A nanobody against a DUF559 domain-containing protein

Target sequence: MQNNPFAREMRSDPTPAEREFWTLLLPFRENGWHIRRQAPIGSFVVDFVCKRIGVIFEIDGETHYIDGAAEKDAARTAYLASRGYRVVRFTNDEVLRESDGVYWELMDLFGDPAEGWAVPENWQK

Starting nanobody sequence: QVQLQESGGGLVQAGGSLRLSCAVSGITFPINYMYWYRQAPGKQRELVAIINERGNARYADSAKGRFTISRDNTKNTVYLQMDNLKPEDTAVYYCNAKTDTDQYWGQGTQVTVSS

Here is the predicted structure of the unmutated complex.
């Protein structure tokens, strides 16, 4: 799993959905939420992480339907949970074609950025 | 196995009301979001409403003021109350249950609004 050439390729070249998700995150990042892309957690590199609330976002493609992919995803999720992270997945189609729902879920997690929520000063690092 | 069963669709005259239900079975962990989508013939599927685990809801512009999503966590059931129905609400309505890592779809229920 850690040595999968496809996984390394995805880490070095963001997909269109990963680029769009980063754009969807912009209002929250401007409100002071610190979110990192392609972050190492243990032996895995995750698509997006917000360490302050312990959430990892994974933007999954059609690879979910490849033989053994569901088992690999469960093991990855269990490992990240053992490190204190909740893994939240969106499909490429959700991000690229149904992003209103994705944005609503982000507002549920981070608060509505239009309401002027700001990260307290002692959390800015 | 996780299963979603929609019910409550049918034929109704314009101005009428319907209440859709979606019962979720076979799940042993929290459902974070319940969605209602609809798809009319020849059109793309569209979001109608979403409700989170705490009961907070959001609506597409086309549904605001006429539709109400709600959930009963003791029955693992989500509802869509549809009032003042219009012919343009004619579609197959689908529920979708999302956990953090997975989502599950129902088979859909037909709603037909006659003028």

The starting nanobody lay against a target helix carrying Trp104, Glu105 and Asp108, while its third binding loop, CDR3, met the target's strand around Arg86 and Arg89. All structures here were modeled, so every effect on binding is a prediction rather than a measurement. Numbering is sequential along each chain, not by an antibody scheme. Mutations were always in the binder, and each variant was compared with the baseline, the best design up to that point.

As a variant of the baseline, glutamine in place of Asn52 in CDR2 was a far weaker predicted binder. The asparagine had packed against and hydrogen-bonded to the target's Asp108. Glutamine carries the same amide on a longer chain, yet no reliable complex emerged, perhaps because space there was tight.

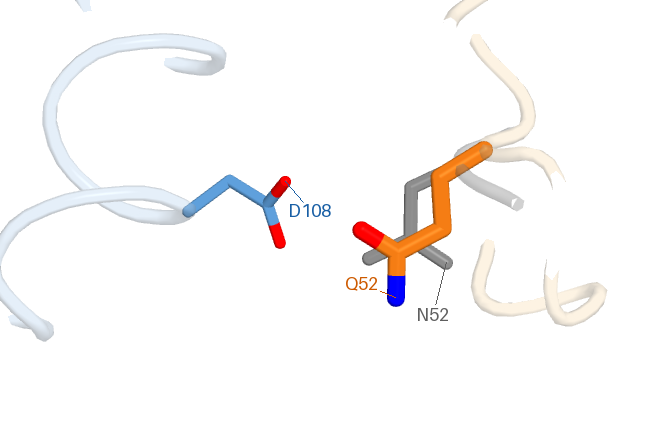
Glutamine (new side chain, orange) in place of Asn52 (old side chain, gray), beside the target's Asp108 (blue). The close-ups each come from a single predicted structure, whose polar contacts are dashed; the text counts only contacts that most of the models share.

Phenylalanine in place of Tyr33 in CDR1, with arginine in place of Lys98 in CDR3, was likely very detrimental to binding. Phenylalanine lacks the hydroxyl that could bond to the target's Asp108, and arginine is bulkier than the lysine that had paired with its Glu94 and Glu105. The model settled on no clear arrangement, leaving the cause open.

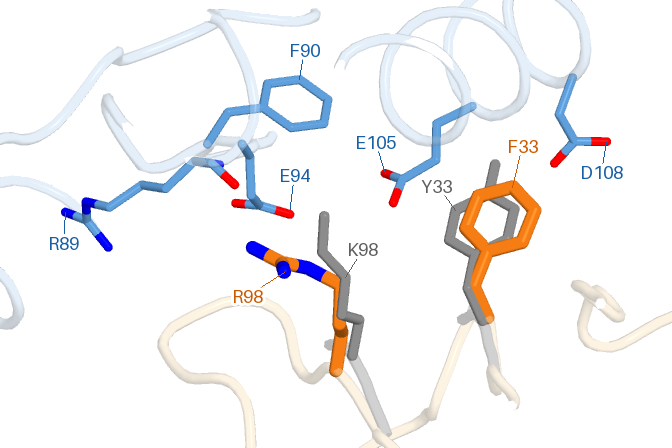
Phenylalanine at 33 and arginine at 98, overlaid on the earlier pose near the target's Glu94, Glu105 and Asp108.

The variant with tryptophan in place of Asn32 and histidine in place of Tyr35 in CDR1, plus leucine in place of Ile50 and phenylalanine in place of Tyr59 in CDR2, lost much predicted affinity. Its placement was uncertain. Positions 32 and 59 had only grazed the target, but Tyr35 had hydrogen-bonded to the target's Gly101 backbone and Glu105, and Ile50 had rested on its Trp104.

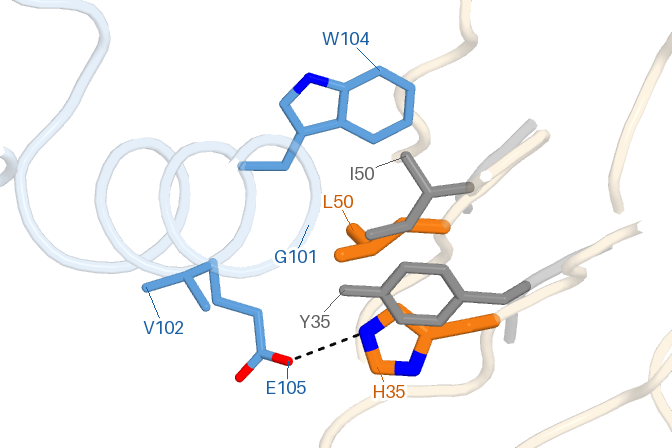
Histidine at 35 and leucine at 50, near the target's Gly101, Trp104 and Glu105.

In this binder, tyrosine in place of Arg58 and arginine in place of Tyr59 in CDR2, with glycine in place of Lys98 and serine in place of Thr101 in CDR3, sharply reduced predicted binding. Arg58 had lain against the target's Trp104 and Met107, and Thr101 against its Arg89. Glycine could not replace the lysine's salt bridges, one possible reason no convincing complex formed.

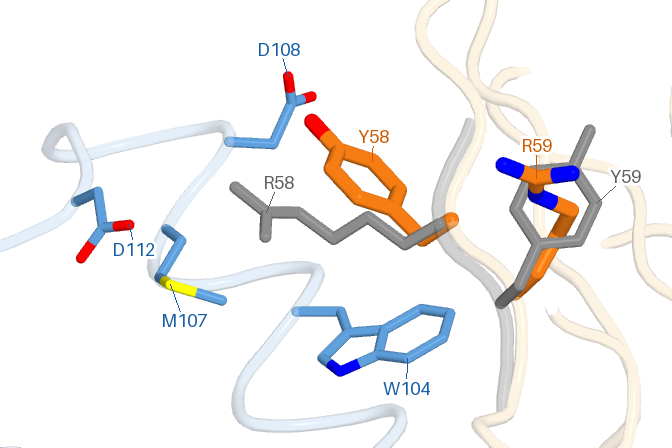
Tyrosine at 58 and arginine at 59, overlaid on the earlier pose near the target's Trp104 and Met107.

Put simply, arginine in place of Gln103 in CDR3 was predicted to make the binder stick more tightly. A hydrogen bond to the target's Glu94 became a salt bridge with added packing, suggesting that this acidic spot suited a positive charge. The binder's Lys98 gave up Glu94 and instead met the target's Arg89 backbone and Phe90. This variant became the baseline.

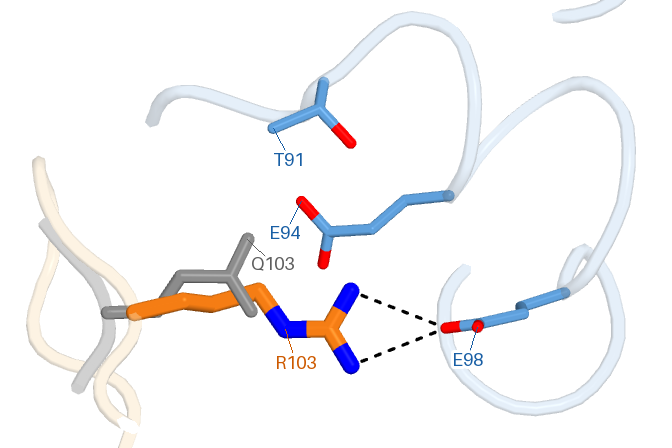
Arginine in place of Gln103, with the target's Thr91, Glu94 and Glu98.

Serine in place of both Ile50 and Arg58, aspartate in place of Asn52 and glutamine in place of Tyr59, all in CDR2, gave a far weaker predicted binder. No dependable pose was found. The small serines probably covered the target's Trp104 poorly, and the aspartate may have been repelled by its Asp108.

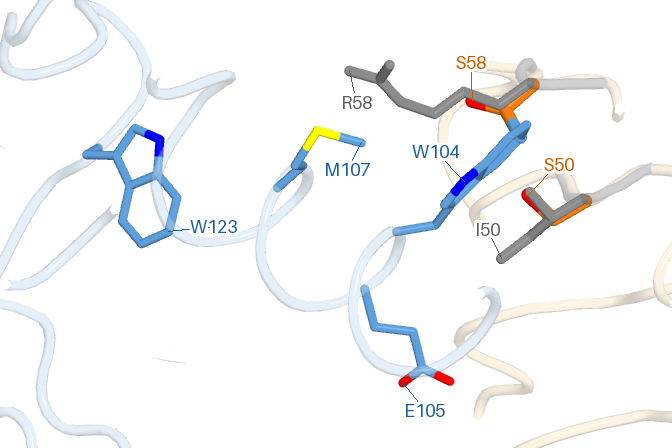
Serines at 50 and 58, near the target's Trp104, Glu105 and Met107.

Glutamine in place of Asn32 in CDR1, with tyrosine in place of Asp102 in CDR3, was likely beneficial for binding. The longer amide hydrogen-bonded to the target's Arg86, which asparagine had only brushed. Where aspartate had made no lasting contact, tyrosine packed on the target's Thr63 and Ala70 and bonded to the backbone of its Ala69 and Ala70. Either could have helped, and both entered the baseline.

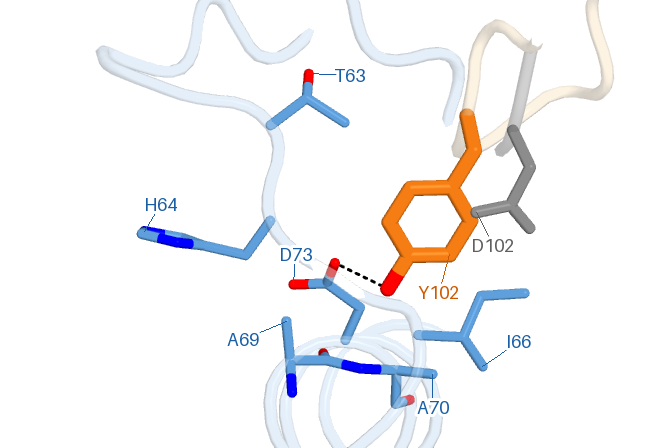
Tyrosine in place of Asp102, with the target's Thr63, Ala69 and Ala70.

The CDR3 variant with arginine in place of Lys98, phenylalanine in place of Asp100, leucine in place of Thr101 and lysine in place of Arg103 lost much predicted affinity. Phenylalanine forfeited the salt bridge to the target's Arg86, and the binder's Gln32 and Tyr35 lost hydrogen bonds. However, both new basic residues paired with target glutamates, and leucine packed on the target's Thr77 and Val87, so the contacts did not fully explain the drop.

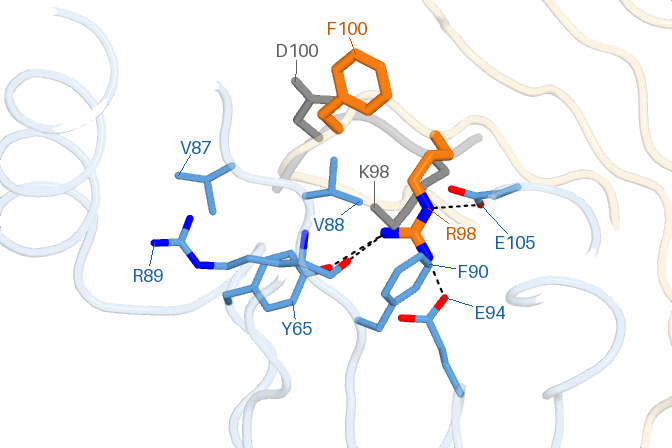
Arginine at 98 and phenylalanine at 100, near the target's Val88, Arg89, Glu94 and Glu105.

Serine in place of Phe29 and threonine in place of Tyr33 in CDR1, with glycine in place of Asn52 and tyrosine in place of Arg58 in CDR2, boosted predicted binding. The pose shifted. Tyr58 lay across the target's Asp100, Gly101 and Trp104, and Thr33 hydrogen-bonded to its Glu105. The binder's Gln32 now bonded to the target's Val87 backbone, while position 29 stayed out of contact.

Positions 33 and 52 gave up their bonds to the target's Asp108, and Arg58 its salt bridge to the target's Asp112. Smaller side chains may have let the binder reseat, though no mutation was tested alone. All four were carried forward.

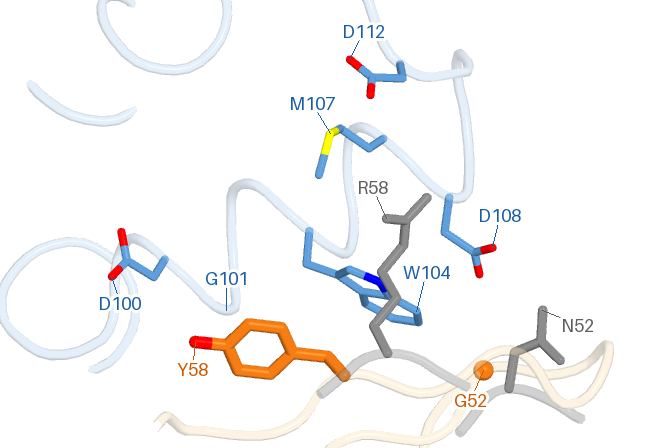
Tyrosine at 58 and glycine at 52, near the target's Asp100, Gly101, Trp104 and Asp108.

Glycine in place of Asn56 and lysine in place of Tyr58 in CDR2, with valine in place of Tyr102 and tryptophan in place of Arg103 in CDR3, was predicted to make the binder stick far less tightly. The replaced residues had contacted the target's Trp104, Asp108, Tyr65, Ala70 and Glu94. Disturbing both loops at once may explain why the binder could not be placed reliably.

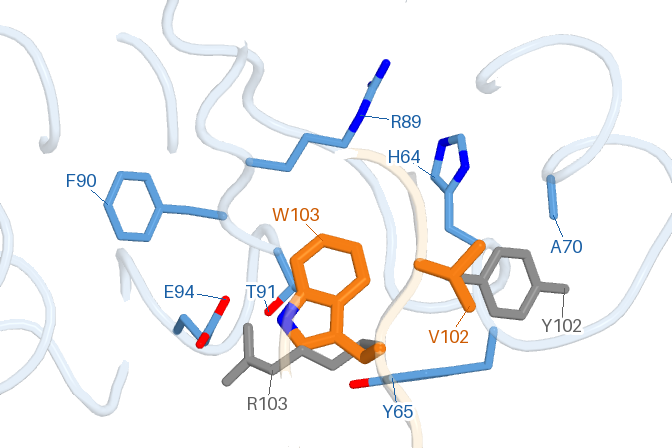
Valine at 102 and tryptophan at 103, near the target's Tyr65, Ala70 and Glu94.

Asparagine in place of Gln32 in CDR1, with alanine in place of Thr101 in CDR3, gave a weaker predicted binder. The shorter amide no longer reached the target's Val87 backbone and hardly met its Arg86. Alanine kept the packing on the target's Ala74 and Thr77 but not Asp73. The binder's Thr33 and Ile50 also lost hold of the target's Glu105.

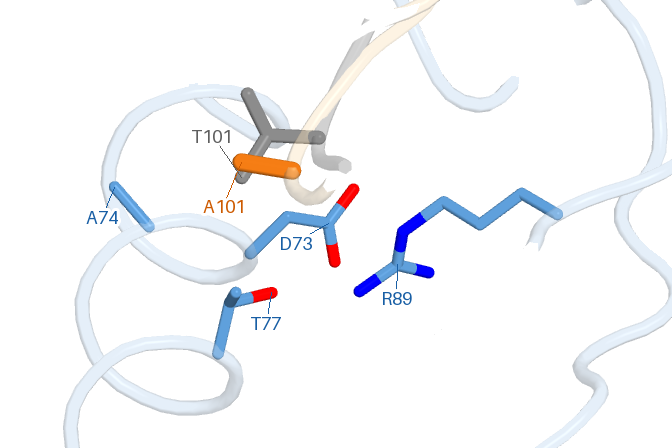
Alanine in place of Thr101, with the target's Asp73, Ala74 and Thr77.

Valine in place of Arg54 in CDR2, with glycine in place of Arg103 in CDR3, was likely very detrimental to binding. The arginines had formed salt bridges with the target's Asp108 and Glu94, respectively. Both bridges vanished and the binder took a different pose, suggesting that one or both had anchored it.

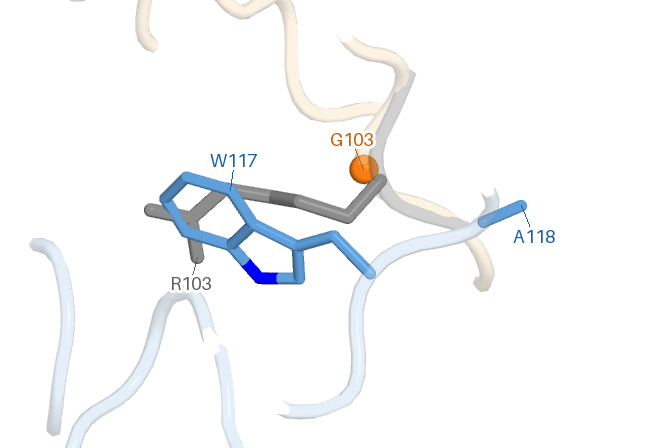
Glycine in place of Arg103, with the old binder overlaid on the new pose near the target's Trp117 and Ala118.

The variant with histidine in place of Thr33 in CDR1, leucine in place of Tyr58 in CDR2, and valine in place of Lys98 and leucine in place of Tyr102 in CDR3 lost much predicted affinity. It had no trustworthy pose. Thr33 and Lys98 had both engaged the target's Glu105, and valine offers no charge. The leucines may also have packed less broadly than the flat rings they replaced.

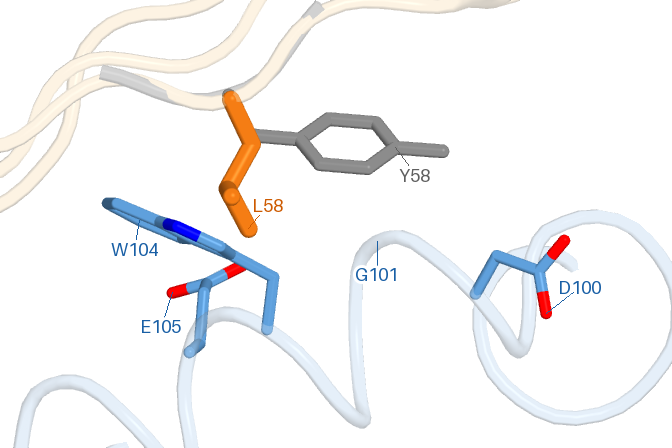
Leucine in place of Tyr58, overlaid on the earlier pose near the target's Asp100, Gly101 and Trp104.

Threonine in place of Gln32 in CDR1 sharply reduced predicted binding. Like asparagine, it only skimmed the target's Arg86 and missed its Val87 backbone. The pose shifted, and the binder's Thr33 and Ile50 again left the target's Glu105. This lone mutation suggested that glutamine's reach helped seat the wider interface.

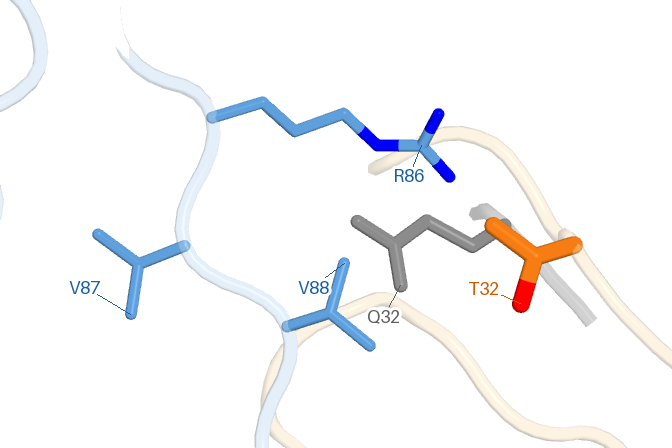
Threonine in place of Gln32, with the target's Arg86, Val87 and Val88.

Lysine in place of Ile50 and tyrosine in place of Gly52, both in CDR2, were predicted to make the binder stick far less tightly. No credible complex emerged. Ile50 had nestled against the target's Gly101, Trp104 and Glu105, where a buried charge could be costly. Tyrosine, like glutamine earlier, may have crowded position 52.

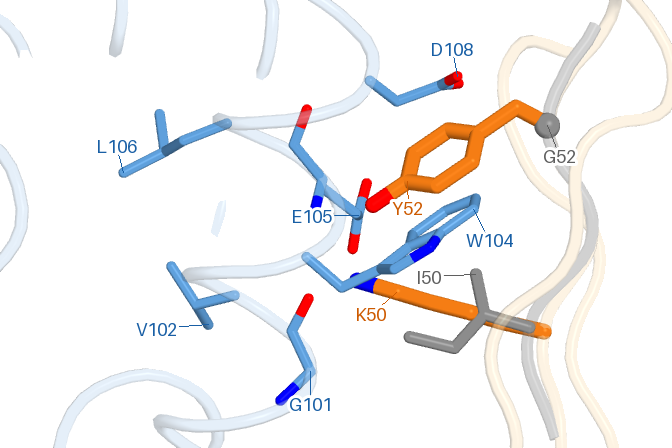
Lysine at 50 and tyrosine at 52, overlaid on the earlier pose near the target's Gly101, Trp104, Glu105 and Asp108.

Histidine in place of Tyr35 in CDR1, with aspartate in place of Asn56, asparagine in place of Ala57 and glutamine in place of Tyr58 in CDR2, gave a far weaker predicted binder. The pose was unresolved. Ala57 had been marginal, but the tyrosines had packed on the target's Glu105 and Trp104, and Asn56 had bonded to its Asp108, which would probably repel an aspartate.

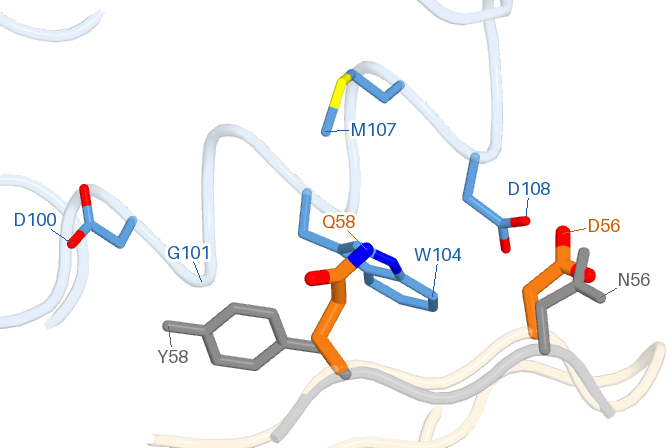
Aspartate at 56 and glutamine at 58, overlaid on the earlier pose near the target's Gly101, Trp104 and Asp108.

Aspartate in place of Thr101 in CDR3 was likely neutral for binding. Threonine's packing on the target's Asp73, Ala74 and Thr77 gave way to glancing contacts, while the binder's Tyr37 gained a hydrogen bond to the target's Glu94. That packing seemed dispensable, and the baseline kept threonine.

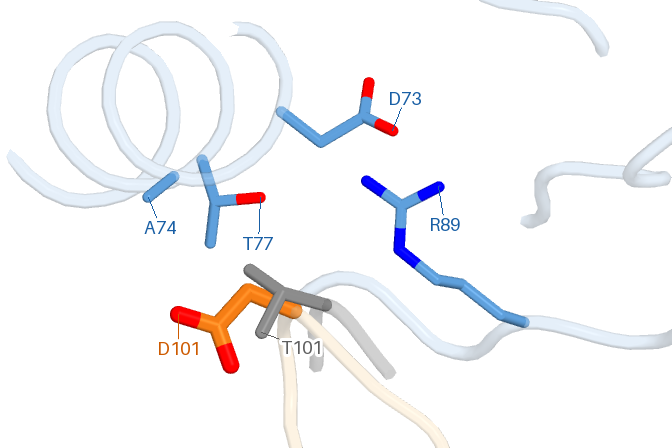
Aspartate in place of Thr101, with the target's Asp73, Ala74, Thr77 and Arg89.

The best design carried Ser29, Gln32, Thr33, Gly52, Tyr58, Tyr102 and Arg103. It had a confidently modeled interface and was predicted to bind far better than the start.

Final sequence: QVQLQESGGGLVQAGGSLRLSCAVSGITSPIQTMYWYRQAPGKQRELVAIIGERGNAYYADSAKGRFTISRDNTKNTVYLQMDNLKPEDTAVYYCNAKTDTYRYWGQGTQVTVSS

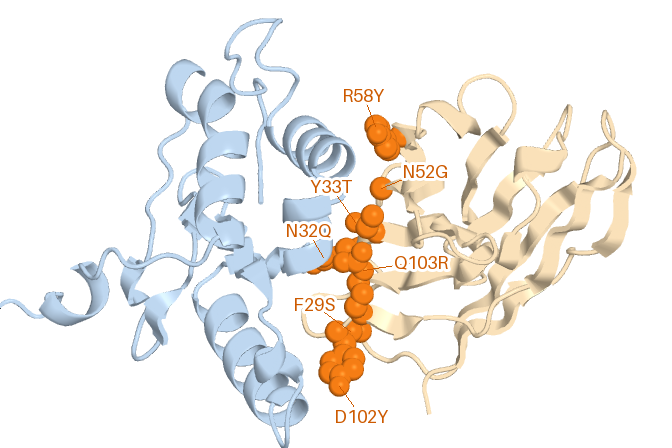
The final complex, with the target pale blue, the binder pale orange and side chains that differ from the start as orange spheres.

The predictions favored a binder that met this target's acidic residues with positive charges and hydrogen-bond donors: Arg103 for the target's Glu94, Lys98, Thr33 and Tyr35 for its Glu105, and Arg54 and Asn56 for its Asp108. They also favored Ile50 and Tyr58 covering the target's Gly101 and Trp104, Tyr102 against its Tyr65 and Ala70, and Gln32 reaching its Arg86 and Val87.

Single mutations gave the firmest support to arginine at binder position 103 and glutamine at 32, and showed some tolerance at 101. The other preferences rested on contacts and grouped mutations. The predictions argued against short side chains at 32, large ones at 52, acids facing the target's Asp108, and stripping away the salt bridges or the packing on its Trp104.